The target is a GST N-terminal domain-containing protein, or possibly one domain of it.

Target sequence: MSFIVYGKDACPNCDKAVAMLNMRGQQFVMKKLDKDYHVQELWNVAGEPVRMLPYIVEVDEGSGNLINKIGSVDNLTKRLME

Starting binder, a 91-residue minibinder: SEEKEFERMAKLGRRALRMLRSKGLRDFARRLIKIFRAAGDTVDIKGLENLAKELKKSDLSAEDKDMVEKVMLYAVYKPKKAPELAKRMEQ

Structure prediction before any mutation:
């Protein structure tokens, strides 16, 4: 299992997401808007327009297939509390 | 509800704090509480990450580590609640 954090530079909630993933020992990749992806990629992954960053997804490490659309930091927190 | 979530975390936090003290991790517990007490709009995330690294290296069981990690996650998630959580943990 791995996470992708679709975020940007200068993003306090992105810092929260990364910190929480680190605290739970989870593997993740941080992607930065207009450096590592463009907004269309994120909207395609989410299946809808995404207005707020970060947007987090959970993927299968081997295949890269989308397992779970986590969404916001609030939802990531719930996922990591499981 | 937000209140139910907080009450659940307060119970978990008291257990975590008691466990840390009983297992000889009183300095860890002191530093954790200090970070929670000082929180407000933000929390000392670097401080919490450092504590998490120390926790990972400790001899605590996976269950005990999980308990402490969840309490720390809550403080990152709801930093404005962390000072009150610290008070409830000490009760």
């Amino acid at each position: 299992m791995s996470f992708i954090v679709y975020g940007k530079d200068a993003c306090p909630n992105c810092d929260k997401a990364v910190a929480m993933l680190n605290m739970r020992g989870q593997q993740f990749v941080m992607k930065k808007l207009d450096k590592d992806y463009h907004v269309q990629e994120l909207w395609n992954v989410a299946g809808e327009p995404v207005r707020m960053l970060p947007y987090i997804v959970e993927v299968d490490e081997g295949s890269g297939n989308l397992i779970n659309k986590i969404g916001s930091v609030d939802n990531l927190t719930k996922r990591l509390m499981e | 509800s937000e209140e139910k979530e907080f009450e659940r975390m307060a119970k978990l936090g008291r257990r975590a704090l008691r466990m840390l003290r009983s297992k000889g991790l009183r300095d860890f517990a002191r530093r954790l509480i200090k970070i929670f007490r000082a929180a407000g709009d933000t929390v000392d995330i670097k401080g919490l990450e450092n504590l998490a690294k120390e926790l990972k290296k400790s001899d605590l069981s996976a269950e005990d580590k999980d308990m402490v990690e969840k309490v720390m996650l809550y403080a990152v998630y709801k930093p404005k609640k962390a000072p009150e959580l610290a008070k409830r943990m000490e009760q």

The site is mostly helical. It combines the target's nonpolar A19, M20, M23, L80 and M81 with charged or polar residues such as D15, K16, N22, R24, D74 and T77. All structures and outcomes here come from computation, not measurement. Each mutant is made from the incumbent, the best design so far, and compared with it.

Problem: Binder K70, in helix 4, lies against target M81 and hydrogen-bonds to its backbone, but sits near the similarly charged target R24. How does K70->V compare with the incumbent?

Solution: It probably underperforms. Valine only grazes both residues, although binder M9 now meets M81. Lysine's reach and hydrogen bond seem to outweigh any repulsion.

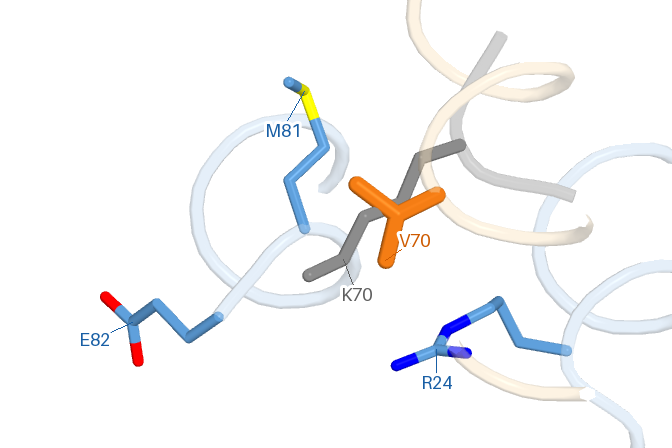
K70->V with target R24, M81 and E82, the old side chain gray, the new one orange and target residues blue. In every panel, a dashed line is a polar contact in that particular model; only those that persist from model to model count as bonds in the text.

Problem: Binder E69, in helix 4, rests against target R24 and forms a salt bridge with it. Is E69->R likely to harm binding?

Solution: Yes, the predicted harm is large. Arginine hardly reaches target M23 and R24, probably because charge reversal replaces attraction with repulsion.

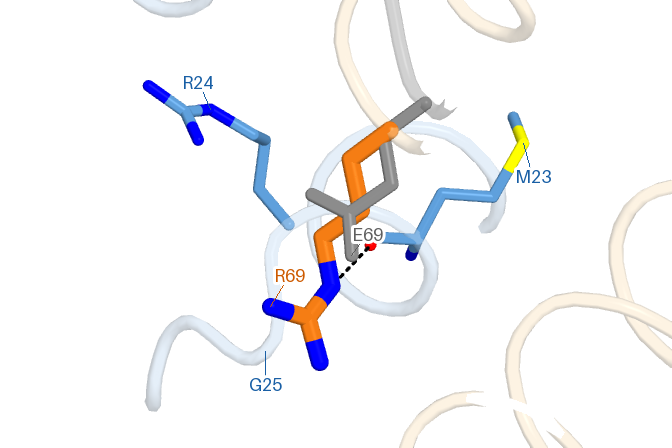
E69->R with target M23, R24 and G25.

Problem: Binder L73, in helix 4, nestles among target M20, R24, L80 and M81. Were the binder to carry L73->F, how would it fare?

Solution: Likely far worse. Phenylalanine keeps those neighbors and adds target M23, which trades contact with binder L48 for binder M72. The ring may be too bulky to fit without disturbing its surroundings.

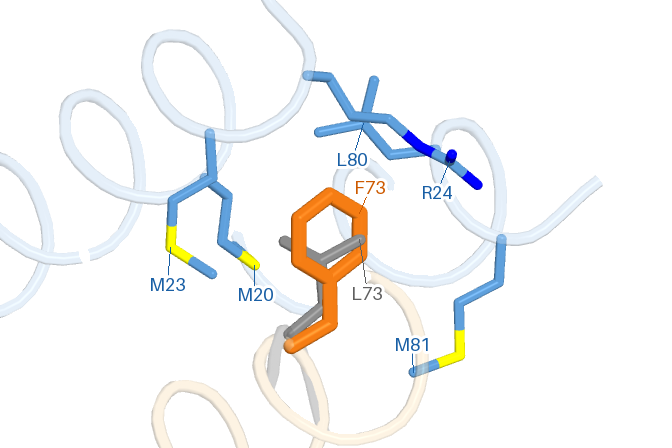
L73->F with target M20, M23, R24, L80 and M81.

Problem: L73->S puts a small polar residue in place of the same binder leucine, amid target M20, R24, L80 and M81. Is it expected to enhance affinity, reduce it or be neutral?

Solution: It is predicted to reduce affinity greatly. Serine makes only faint contact, and binder L48 leaves target M23. Serine presumably leaves this hydrophobic patch unfilled.

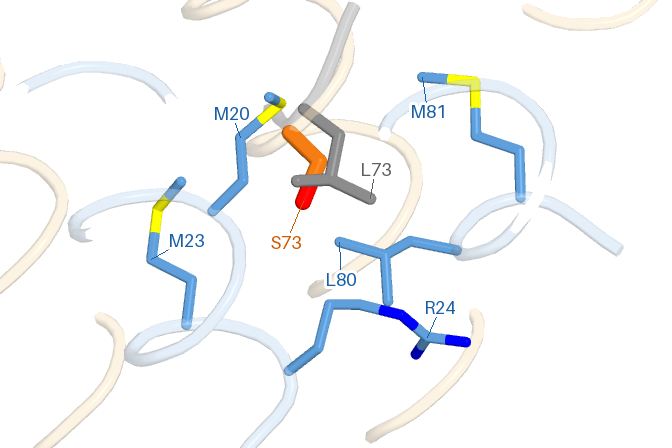
L73->S with target M20, M23, R24, L80 and M81.

Problem: Binder E49, in helix 3, touches target A19, while binder D66, in helix 4, forms a salt bridge with target R24. How does E49->L/D66->Q compare with the incumbent?

Solution: It probably does worse. Leucine covers target A19 and M23, and the binder gains backbone hydrogen bonds to target M81 and E82, but glutamine scarcely meets R24. The lost salt bridge is a plausible cause, though the two changes cannot be separated.

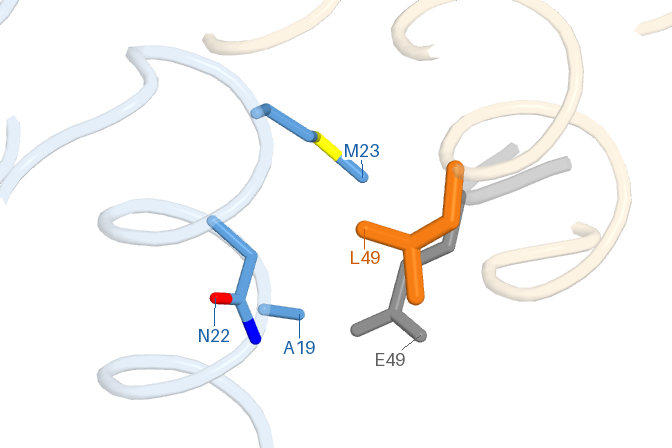
E49->L with target A19, N22 and M23.

Problem: Binder L48, in helix 3, leans on target M23, and binder P79, in helix 5, grazes target K16. Is L48->F/P79->S likely to harm binding?

Solution: Yes, it is likely harmful. Phenylalanine spreads over target A19, M20 and M23, serine has no lasting contact, and binder V76 loses M23. The ring may crowd its neighbors, or removing proline may alter the backbone.

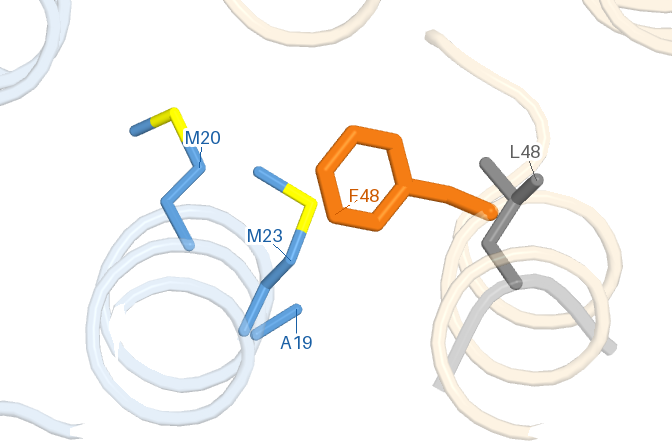
L48->F with target A19, M20 and M23.

Problem: Were the binder to carry L48->R, replacing only that leucine against target M23, how would it fare?

Solution: Likely worse. Arginine still touches M23, and binder Y77 gains a hydrogen bond to target D74. The contacts do not explain the loss, though a charge beside methionine may be costly to shield from water.

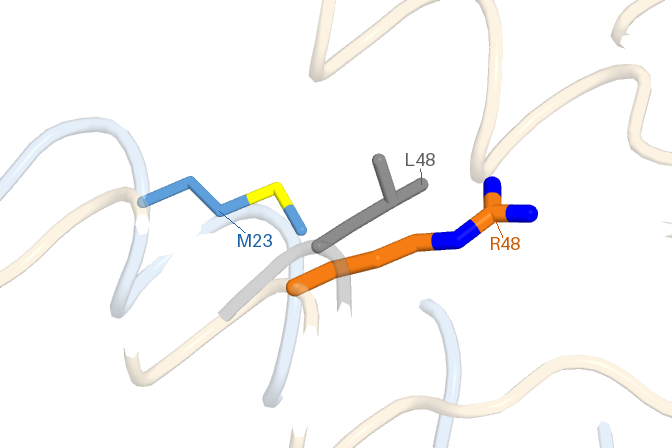
L48->R with target M23.

Problem: In the binder's helix 4, E69 pairs with target R24 and Y74 brushes target M81. Is E69->Y/Y74->S expected to enhance affinity, reduce it or be neutral?

Solution: It is predicted to reduce affinity. The new tyrosine lies against R24 without a salt bridge, and serine remains marginal at M81. The missing charge is the likeliest cause, but neither change is isolated.

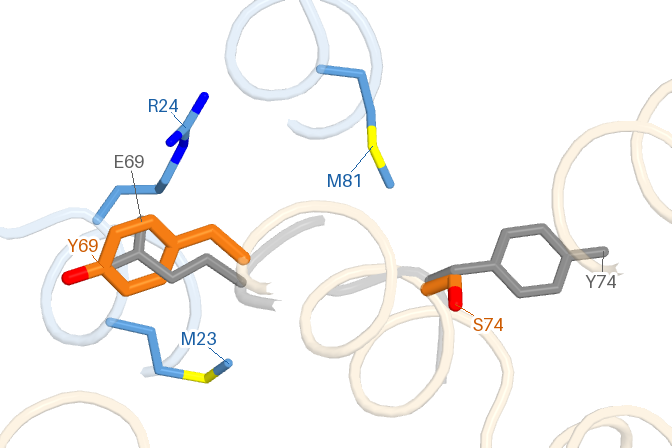
E69->Y/Y74->S with target M23, R24 and M81.

Problem: Binder R88, in helix 5, makes no consistent contact with the target. How does R88->E compare with the incumbent?

Solution: It probably matches the incumbent, which stays. Glutamate makes no lasting contact either, so the position seems too remote for its charge to matter.

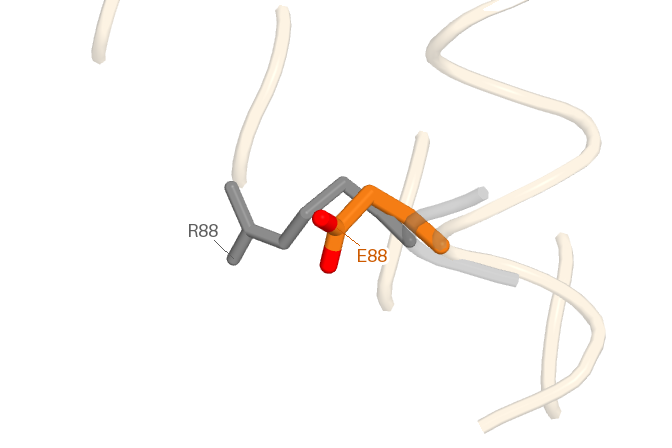
R88->E, with no target residue near enough to draw.

Problem: Is L73->W, which replaces the binder leucine among target M20, R24, L80 and M81, likely to harm binding?

Solution: Yes, likely severely. The binder can no longer be placed reliably, so its contacts cannot be read. Together with phenylalanine and serine, tryptophan suggests that this spot needs leucine's size and shape as well as its hydrophobicity.

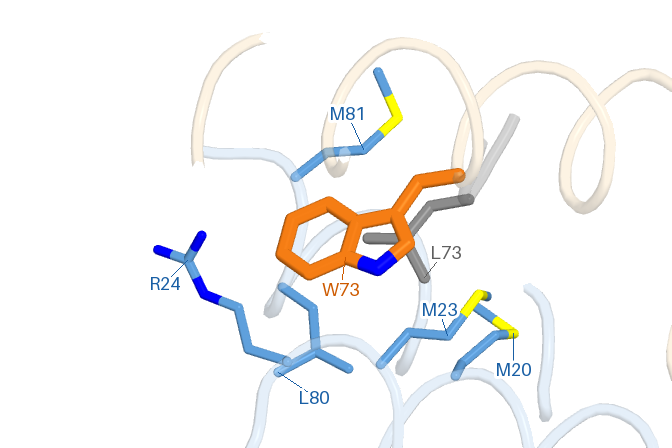
L73->W with target M20, M23, R24, L80 and M81.

Problem: Binder I45, in helix 3, touches target K16, and binder Y77, in helix 4, lies over target D74 and T77. Were the binder to carry I45->V/Y77->Q, how would it fare?

Solution: Likely on par with the incumbent, which stays. Valine only skims target A19 and M23. Glutamine keeps T77 and hydrogen-bonds to D74, while binder E49 gains a hydrogen bond to target N22. Polar gains may offset lost packing, or both changes may matter little.

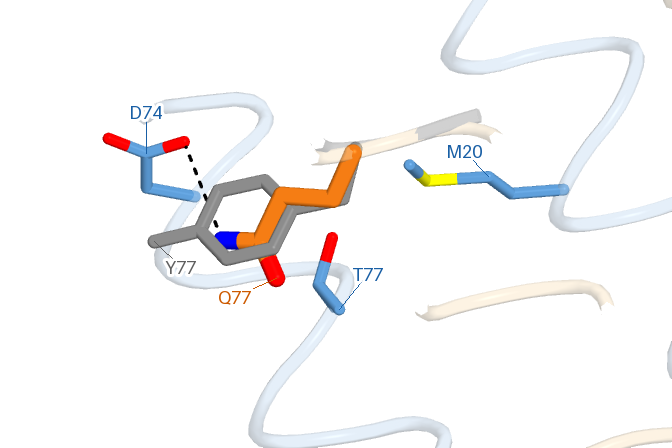
Y77->Q with target M20, D74 and T77.

Problem: Binder E49 touches target A19, and binder E69 forms its salt bridge with target R24. Is E49->Y/E69->Y expected to enhance affinity, reduce it or be neutral?

Solution: Predicted affinity falls sharply. Binder Y49 meets target N22 instead of A19, and Y69 lies against R24 without pairing charges. Both mutants containing E69->Y lose, which points to the salt bridge; bulk at position 49 may deepen the loss here.

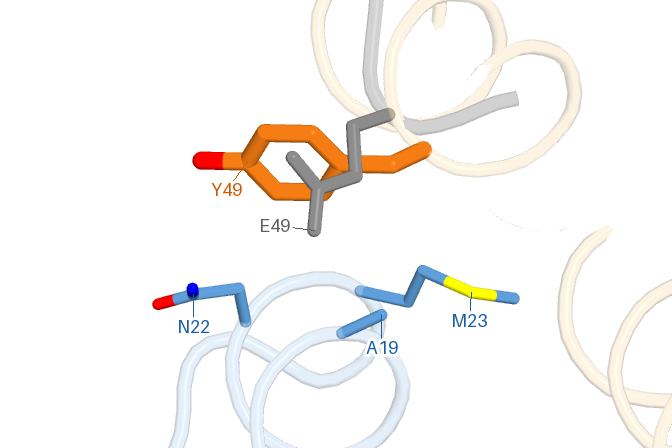
E49->Y with target A19, N22 and M23.

Problem: Binder D66 also forms a salt bridge with target R24. How does D66->Y compare with the incumbent?

Solution: It probably underperforms. Tyrosine rests against target R24 and E82 and hydrogen-bonds to the backbone of M81 and E82. These additions apparently cannot replace a negative charge beside R24, consistent with the mutant containing D66->Q.

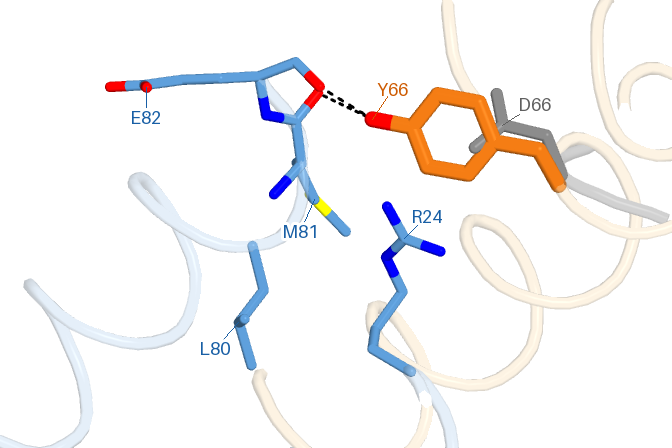
D66->Y with target R24, L80, M81 and E82.

Problem: Is E69->K, which replaces the binder glutamate paired with target R24, likely to harm binding?

Solution: Yes, it is likely very harmful. Like arginine, lysine makes only glancing contact with target M23 and R24. Their shared result suggests that the positive charge matters more than either side chain's shape.

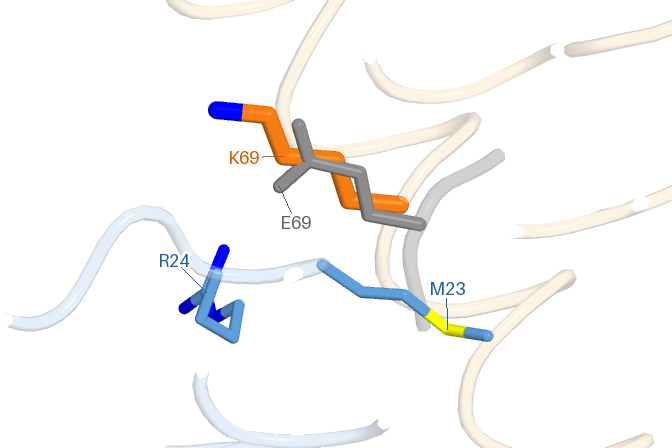
E69->K with target M23 and R24.

Problem: Binder F28, in helix 2, has no regular target contact, while binder I45 touches target K16. Were the binder to carry F28->K/I45->L, how would it fare?

Solution: Likely better, and this mutant becomes the incumbent. Leucine settles against target D15 and A19, while lysine stays off the interface. Binder E49 gains a hydrogen bond to target N22, and binder M72 replaces L48 against target M23. Leucine's different branching may seat helix 3 better, but an indirect effect of F28->K cannot be excluded.

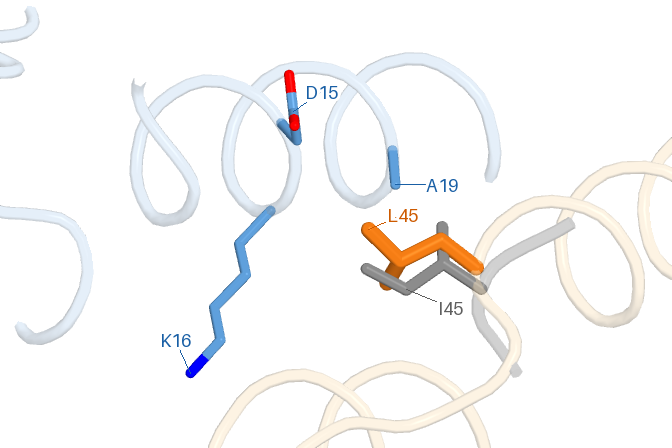
I45->L with target D15, K16 and A19.

Problem: In this incumbent, binder Y77 lies over target D74 and T77 and hydrogen-bonds to D74. Is Y77->N expected to enhance affinity, reduce it or be neutral?

Solution: It is predicted to enhance affinity and is carried forward. Asparagine keeps the hydrogen bond and the T77 contact, and also meets target M20. A compact amide may satisfy D74 while fitting more closely than the ring. The longer glutamine brought no gain, though it came with I45->V in a different background.

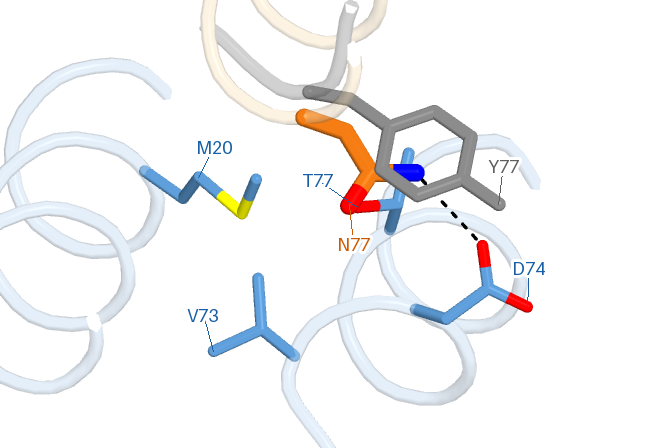
Y77->N with target M20, V73, D74 and T77.

Problem: Binder E49 now touches target A19 and hydrogen-bonds to N22, while binder N77 touches target M20 and T77 and hydrogen-bonds to D74. How does E49->L/N77->E compare with the incumbent?

Solution: It probably does worse. Leucine contacts target N22 and M23, and glutamate keeps T77 but brings its negative charge near D74. Both positions lose their hydrogen bonds, although binder K56 gains one to the N22 backbone. Those losses and the repulsion may each contribute.

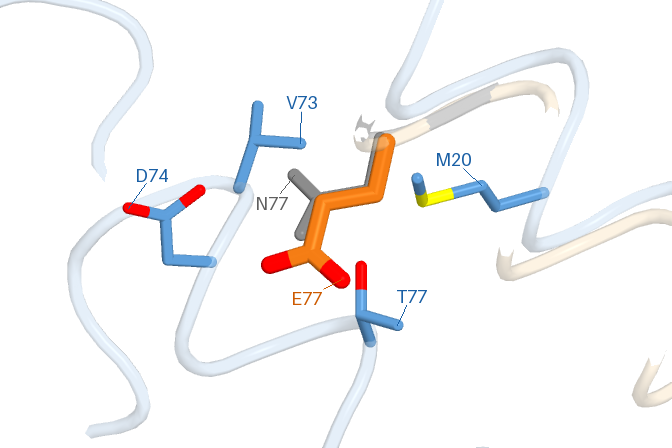
N77->E with target M20, V73, D74 and T77.

Problem: Binder V76, in helix 4, sits against target K16, M20 and M23. Is V76->E likely to harm binding?

Solution: Yes, harm is likely. Glutamate keeps the methionines but loses K16 rather than forming a salt bridge, although the backbone of binder N77 now hydrogen-bonds to that lysine. A carboxylate probably suits this nonpolar surface poorly.

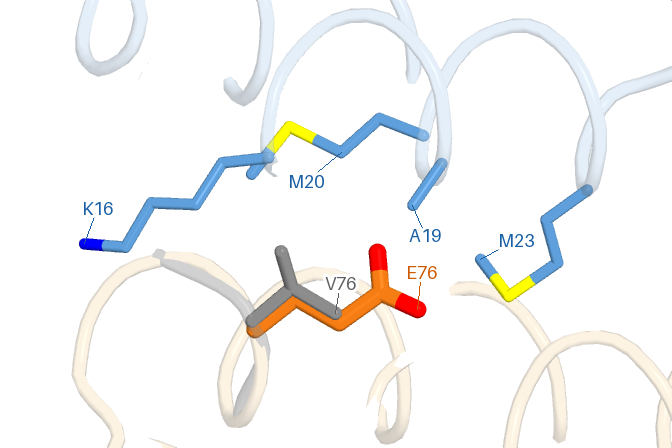
V76->E with target K16, A19, M20 and M23.

The best design overall carries F28->K/I45->L/Y77->N. It is predicted to be far better than the starting binder, and its interface is modelled with confidence.

Final sequence: SEEKEFERMAKLGRRALRMLRSKGLRDKARRLIKIFRAAGDTVDLKGLENLAKELKKSDLSAEDKDMVEKVMLYAVNKPKKAPELAKRMEQ

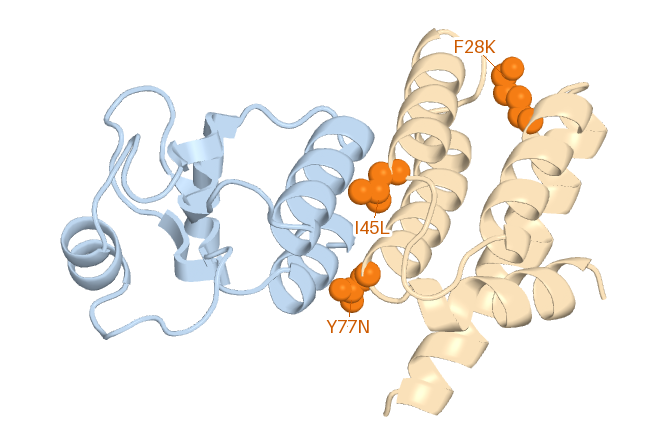
The final complex, with the target pale blue, the binder pale orange and side chains that differ from the start as orange spheres.

The predictions favor a binder whose helix 4 covers the target's methionine-rich patch and offers negative charge to target R24. That means leucine at binder position 73, a small nonpolar residue such as valine at 76, and acids at 66 and 69. They also favor keeping lysine at 70, beside target M81, and placing asparagine at 77 as a compact hydrogen-bond donor to target D74.

On helix 3, the favored design keeps L48, uses E49 to hydrogen-bond to target N22, and sets L45 against target D15 and A19. The support for 45 and 49 is less direct, since each was changed only alongside another position, and L45 arrived with K28.

The predictions most strongly disfavor aromatic rings or serine at binder position 73 and positive charge at 69. They also argue against tyrosine at 66, arginine at 48, and acids at 76 and probably 77. Extra contacts do not appear to repay a lost salt bridge to target R24 or a poor fit in the hydrophobic patch.